The target is a TRM11 family SAM-dependent methyltransferase from Vulcanisaeta, or possibly one domain of it, and the binder is a nanobody.

Target sequence: MDSIATDPPYNRLSISDIDLDTFYRKLAEEAYRVLRSRGYIAFSHPTYVDSLDWFLNVGFELVANGLQYVHGSLTRIIYVFRKP

Starting nanobody: EVQLVESGGGLVQPGGSLRLSCAASGFDIRLFPMAWFRQAPGKEREGVSGIRPVLGTTYYADSVKGRFTISSDNAKNTVYLQMNSLRPEDTAVYYCARIKRGSSSWDSPSLVDYWGKGTLVTVSS

Structure prediction before any mutation:
């Protein structure tokens, strides 16, 4: 798989049982498994979620990141990681 | 080789301001939590302020909240501590620190994997 672009769930107003920390750990693992060498994943989430270490730990390289002010107290981080 | 080099310390009167800089080399500050610690004579090192440079998230000890501001310039690989309304009790050697990835806190010296050499801040009349 050459690239993944996704807008994963985040729990801003949800009473869901999903643990966002566990979700991003699993996303990093699965993306690394299915992407080919030199493949990319791009995604965003609110800055109160911290996904960086999960992606670095499975072997991704950080290619780009950016902050996006949405409104009020919501700021999002945009990441682009590459499988080397 | 990982290096953290602090600068900007000095002598200042109470109520004054100083800006500390921590120039990092040998790694990308976006990939690690970063923090300032301080150690006054006869005391243990204590956390002052922390930052996640990639996220821009910041943390402060209660004793400095509202007076100190941590920031980073990721393009320059540098972390800053702006210290305003300084008090005599802020007198200490200030250390830049890199925190191990995956750490559960920002203010524990046991979670630091690299320390800077320190810069002295003296607040006195």

The site spans a helical stretch of the target (L52, D53, W54, L56, N57), the loop before it (T47, V49, D50) and neighbouring strands (L62, N65, L67, I77, Y79). Numbering runs sequentially along each chain, not by an antibody scheme. Every structure and binding effect described here is a computed prediction, not a measurement.

At the start, the nanobody's CDR1 uses R30 to hydrogen-bond to the target's N65, and L31 to pack against L56 and L62. In CDR2, R52 forms salt bridges with the target's D50 and D53, V54 lies against L52, N65 and Y79, and L55 against D50 and I77. In CDR3, R101 rests on the target's D53 and L56 and hydrogen-bonds to N57, while G102 makes a backbone hydrogen bond to D53. Each trial makes substitutions in the working design, the best nanobody so far, and is judged against it.

Trial 1 combines L31→Y, V54→S, L55→W and G102→V. Under this variant, interaction with the target is predicted to be strongly disfavoured. No reliable pose emerges. Two leucines become bulky aromatics, a nonpolar valine turns polar and the glycine gains a branched side chain, so any of the four could be responsible.

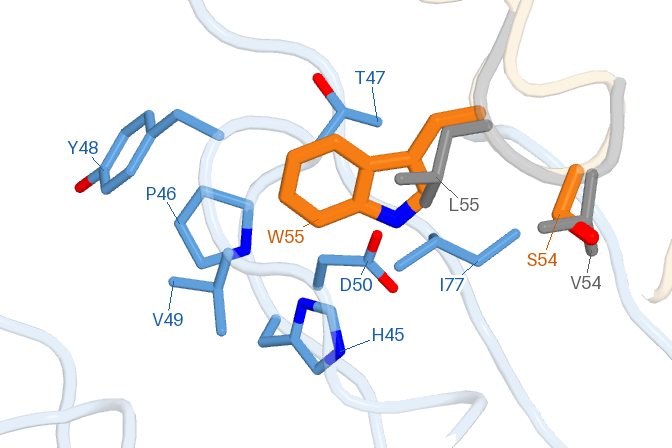
L55→W and V54→S laid onto the earlier pose near the target's T47, D50 and I77, with old side chains gray, new ones orange and target residues blue. Each close-up shows one of several predicted models, with close polar atoms joined by dashes; only those that persist from model to model count as bonds in the text.

Trial 2 sets R30→N against the working design, and the predicted advantage goes to the variant. Arginine's hydrogen bond to the target's N65 is lost, and the shorter asparagine only grazes L52 and N65. The contacts do not explain the gain, though they suggest that bond is dispensable. N30 is carried forward.

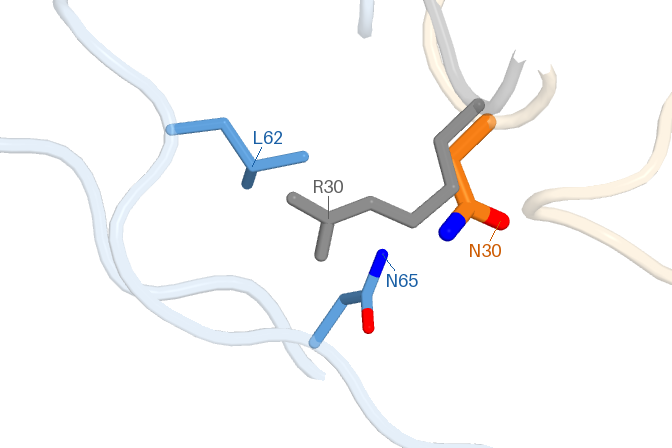
R30→N beside the target's L62 and N65.

Trial 3 pairs V54→I with L55→A. The variant's modelled grip is far looser than before. I54 keeps the target's N65 and Y79 but trades L52 for I77. Where L55 packed against T47, D50 and I77, alanine only brushes T47 and I77. The nanobody's R52 also loses its salt bridge to D53, so reshaping this nonpolar pair may unsettle the charged contacts next door.

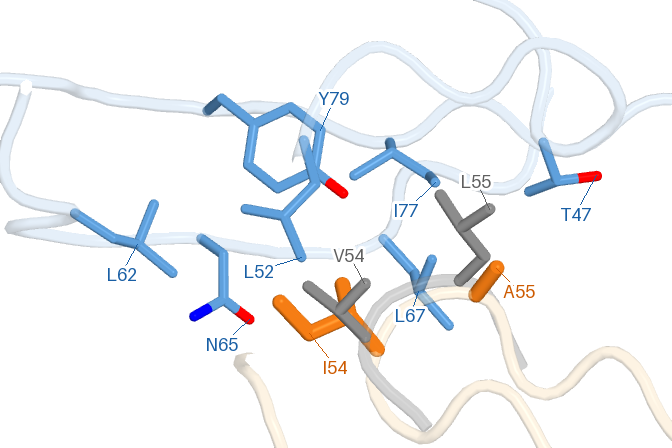
V54→I and L55→A among the target's T47, L52, N65, I77 and Y79.

Trial 4 makes I99→R and K100→R in CDR3. With these, the nanobody is predicted to grip the target better. Neither position holds a steady target contact before or after. Extra positive charge may suit an acidic site, but that is an inference, and neither substitution is tested alone. Both join the working design.

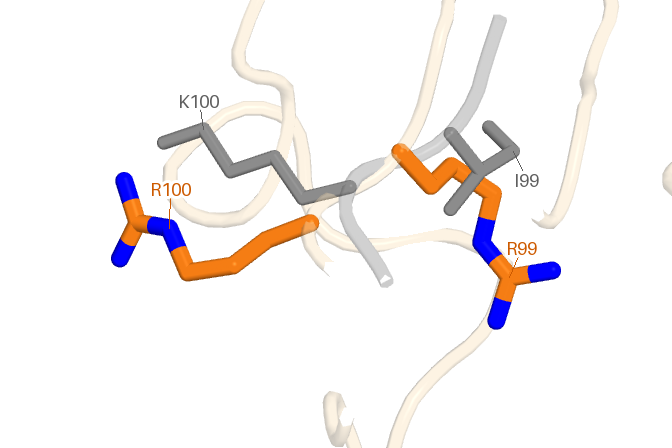
I99→R and K100→R, with no target residue close enough to draw.

Trial 5 is T57→I in CDR2. Predicted binding comes out far weaker than for the working design. The threonine only skims the target's T47, yet with isoleucine the complex cannot be placed with confidence. So light a contact hardly explains this; threonine's hydroxyl or smaller size may matter to the loop.

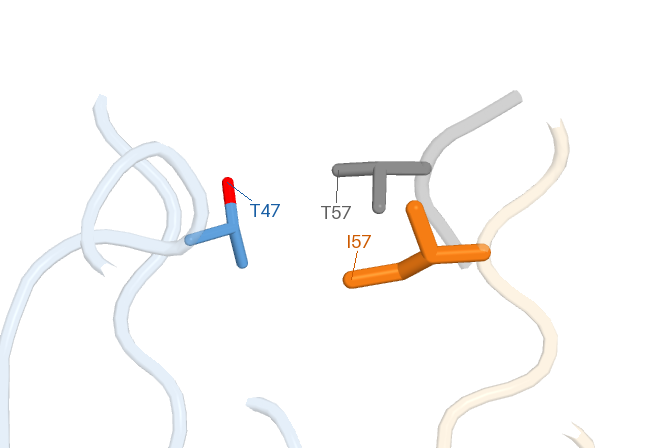
T57→I next to the target's T47.

Trial 6 takes L55→A alone, and interaction with the target is predicted to be disfavoured. Leucine's packing against T47, D50 and I77 dwindles to glancing contacts with T47, L67 and I77. The nanobody's V54 shifts from the target's L52 to I77, and its T57 gains a hydrogen bond to the T47 backbone, without making up the loss. Leucine's bulk seems needed here. The milder drop than in trial 3 hints that V54→I also did harm, although the working design has changed since.

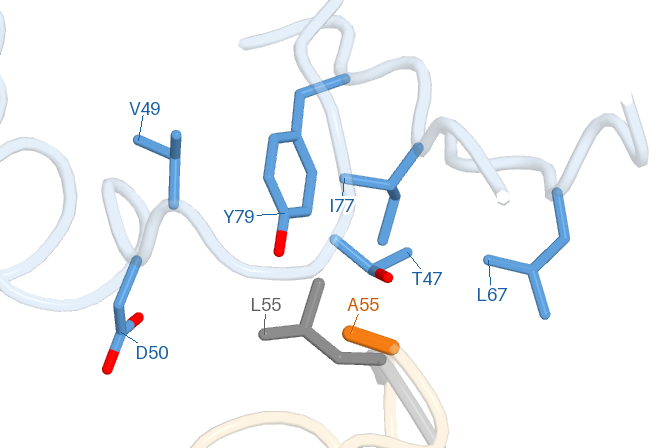
L55→A near the target's T47, D50, L67 and I77.

Trial 7 weighs N30→D, L31→I, R52→K and G102→R against the working design, which holds a large predicted advantage. The variant has no dependable pose. Lysine keeps the charge at position 52 but lacks arginine's broad guanidinium group, which suits bridging the target's D50 and D53. That is only one possible cause among four.

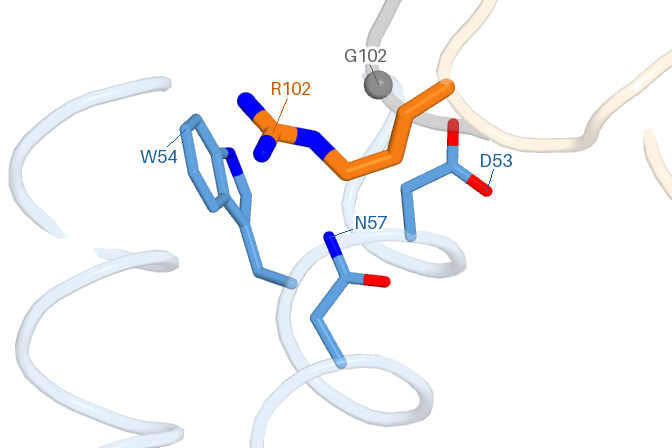
G102→R near the target's D53, W54 and N57.

Trial 8 makes L31→K and F32→Y. The computed grip is much looser than before, and the binding pose is uncertain. F32 has no steady target contact, whereas L31 sits against the target's L56 and L62. A charge placed against those two leucines is the likelier problem.

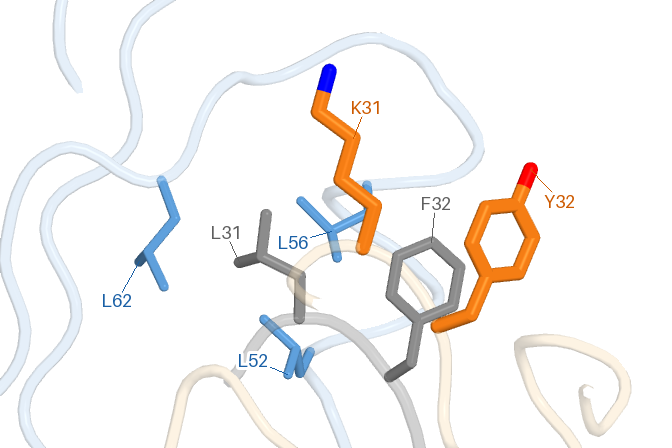
L31→K and F32→Y near the target's L52, L56 and L62.

Trial 9 is R101→A. With it, the nanobody is expected to grip far worse. Arginine lay along the target's D53 and L56, and with alanine no convincing pose remains. The long side chain probably serves twice, offering a nonpolar stem to the leucine and positive charge near the aspartate.

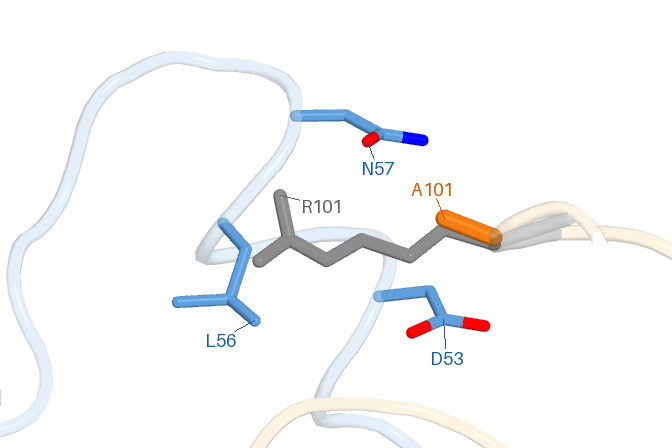
R101→A laid onto the earlier pose by the target's D53, L56 and N57.

Trial 10 is R52→W. Modelled binding comes out much weaker than for the working design, with no trustworthy pose. Arginine forms salt bridges with the target's D50 and D53 and packs against L52. Tryptophan offers bulk but no charge to pair with either aspartate.

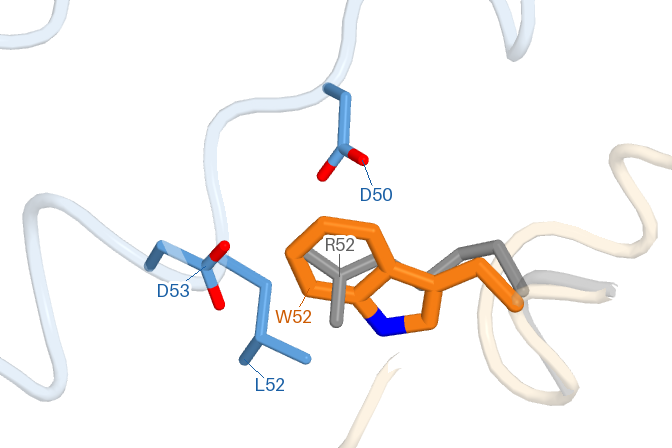
R52→W laid onto the earlier pose by the target's D50, L52 and D53.

Trial 11 is R52→Y, under which interaction is predicted to be heavily disfavoured. The pose is again unresolved. Tyrosine can donate a hydrogen bond, but a neutral hydroxyl is apparently no replacement for two salt bridges.

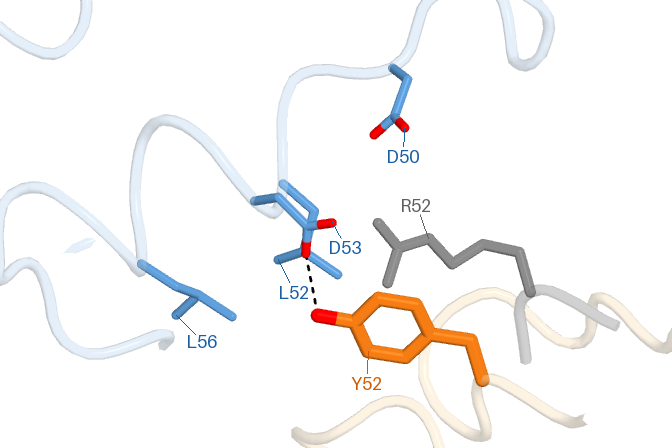
R52→Y near the target's D50, L52, D53 and L56.

Trial 12 compares L31→Y plus R52→S with the working design, and the predicted advantage lies firmly with the working design. No clear pose is found. Serine is too short and uncharged to bridge the target's aspartates, which could suffice to explain the result, so tyrosine's effect against L56 and L62 remains unknown.

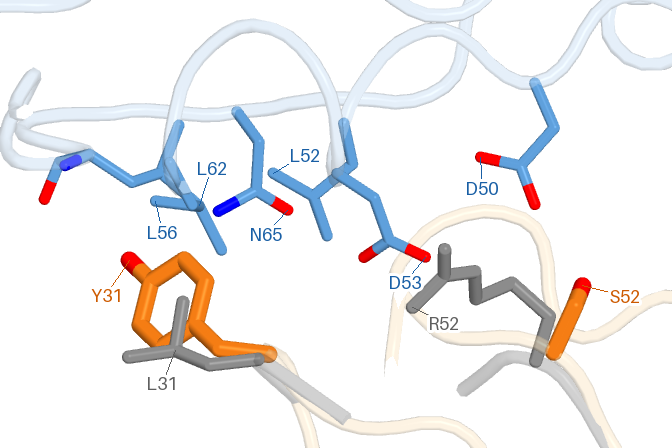
L31→Y and R52→S laid onto the earlier pose near the target's D50, D53, L56 and L62.

Trial 13 is G102→S. The variant's predicted grip is far looser than before. The backbone hydrogen bond to the target's D53 survives, while the nanobody's V54 loses its packing against L52. These changes explain little of so large a drop. The loop may need glycine's backbone freedom, or lack room for a side chain.

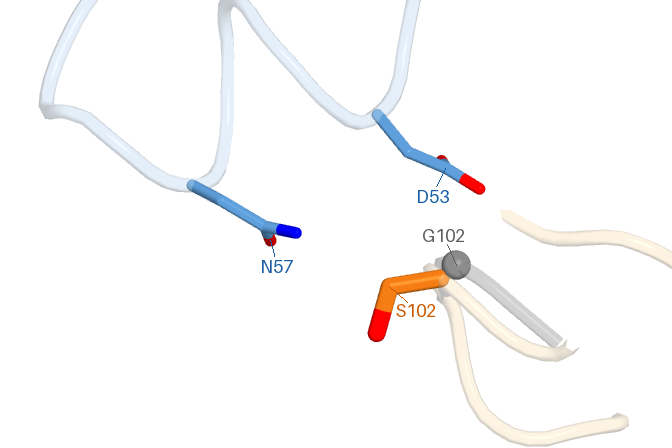
G102→S beside the target's D53 and N57.

Trial 14 makes T57→E and G102→N. With them, the nanobody is computed to grip much worse, and its placement is unreliable. Glutamate brings negative charge near the target's T47, on an already acidic site, and asparagine replaces the glycine that bonds to D53. Both positions have already resisted single substitutions, so either could be at fault.

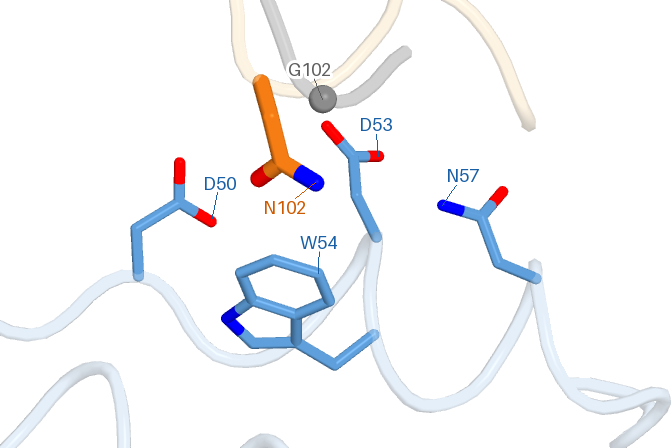
G102→N near the target's D50, D53, W54 and N57.

Trial 15 pairs R52→N with L55→Q. Predicted binding comes out far weaker than for the working design, and no pose is well supported. Neutral amides replace both the charge facing the target's D50 and D53 and the nonpolar side chain against T47 and I77. Their separate costs cannot be told apart.

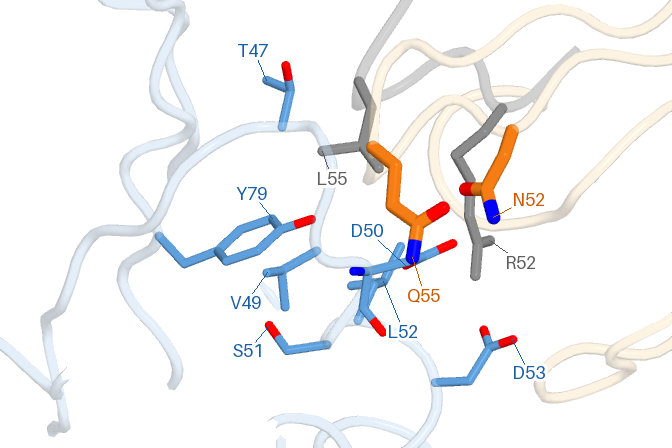
L55→Q and R52→N laid onto the earlier pose near the target's T47, D50, L52 and D53.

Trial 16 combines R52→N and T57→N. Interaction is predicted to be sharply disfavoured, again without a settled pose. Losing the salt bridges to the target's D50 and D53 is a plausible cause, and it masks whatever asparagine does beside T47.

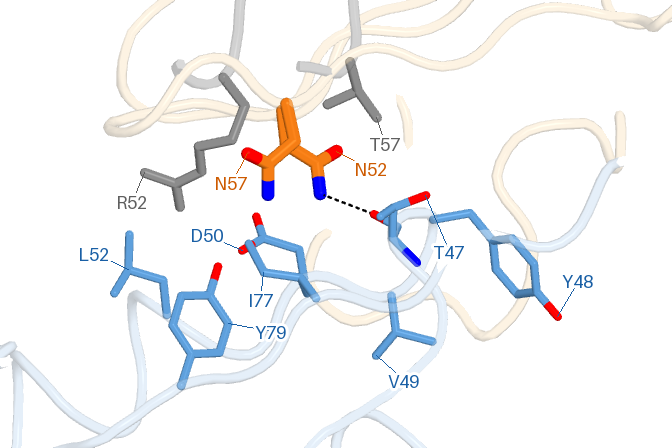
R52→N and T57→N near the target's T47, D50 and L52.

Trial 17 sets F32→Y, P33→L, S103→N and L111→A against the working design, and the predicted advantage goes to the variant. None of the old residues has a steady target contact, and of the new ones only N103 gains one, packing against the target's W54. The nanobody's R99 and R101 both gain salt bridges to D53, while its L31 loses contact with L56. The group may seat CDR3 better, but no single member can be credited. All four are carried forward.

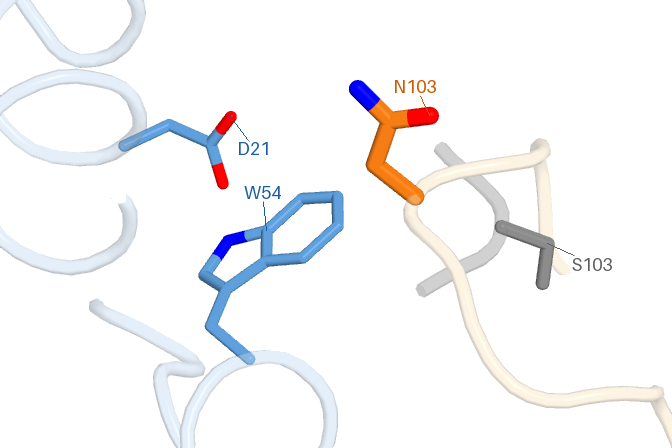
S103→N near the target's D21 and W54, with the old binder laid onto the new pose.

Trial 18 makes L55→R, R100→S, R101→G and G102→R. The modelled grip is much looser than before, with no credible pose. The variant gives up leucine's packing against the target's T47, D50 and I77, R100's light touch on D53, R101's packing and salt bridge, and the glycine. The number of arginines is unchanged, which suggests that charge alone is not enough.

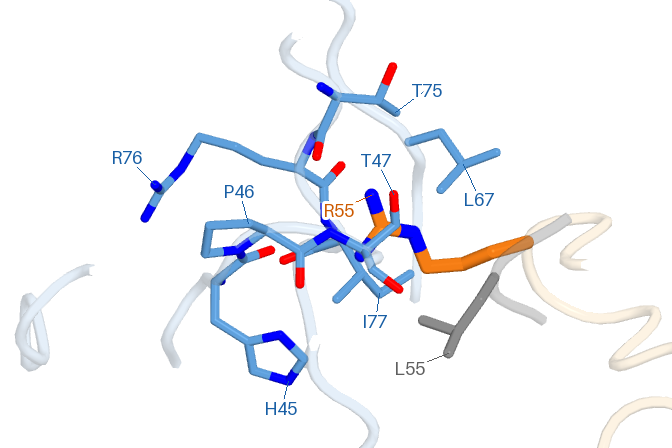
L55→R laid onto the earlier pose near the target's T47, L67 and I77.

The best design overall comes from trial 17 and carries R30→N, F32→Y, P33→L, I99→R, K100→R, S103→N and L111→A. It is predicted to bind far better than the starting nanobody, and its interface is modelled with confidence.

Final nanobody: EVQLVESGGGLVQPGGSLRLSCAASGFDINLYLMAWFRQAPGKEREGVSGIRPVLGTTYYADSVKGRFTISSDNAKNTVYLQMNSLRPEDTAVYYCARRRRGNSSWDSPSAVDYWGKGTLVTVSS

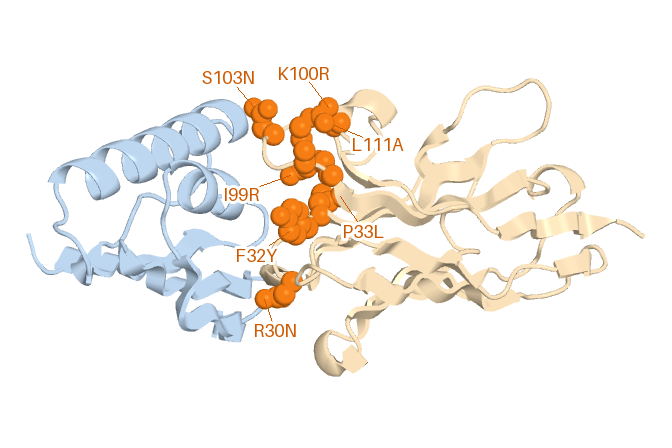
The final complex, with the target pale blue, the nanobody pale orange and side chains that differ from the start as orange spheres.

Against this target, the predictions favour arginines around the acidic pair. The nanobody's R52 bridges D50 and D53, and R99 and R101 also pair with D53, with R101 lying along L56 and N57. Around them, the predictions favour medium-sized aliphatic residues: the nanobody's L31 against L62, V54 against L52 and N65, and L55 against T47, D50 and I77. The evidence is direct for L55, while L31 and V54 change only in combinations. Threonine is preferred at nanobody position 57, against the target's T47, and glycine at 102, with its backbone bond to D53. N103 adds a contact with the target's W54, though its own worth is untested.

The predictions argue against replacing the nanobody's R52 or R101, shrinking L55, putting isoleucine at 57 or adding a side chain at 102. Charged or polar residues at the aliphatic positions also appear only in losing variants. The predicted gains come from the rim of the interface and from positions with no steady contact, with the central residues left in place.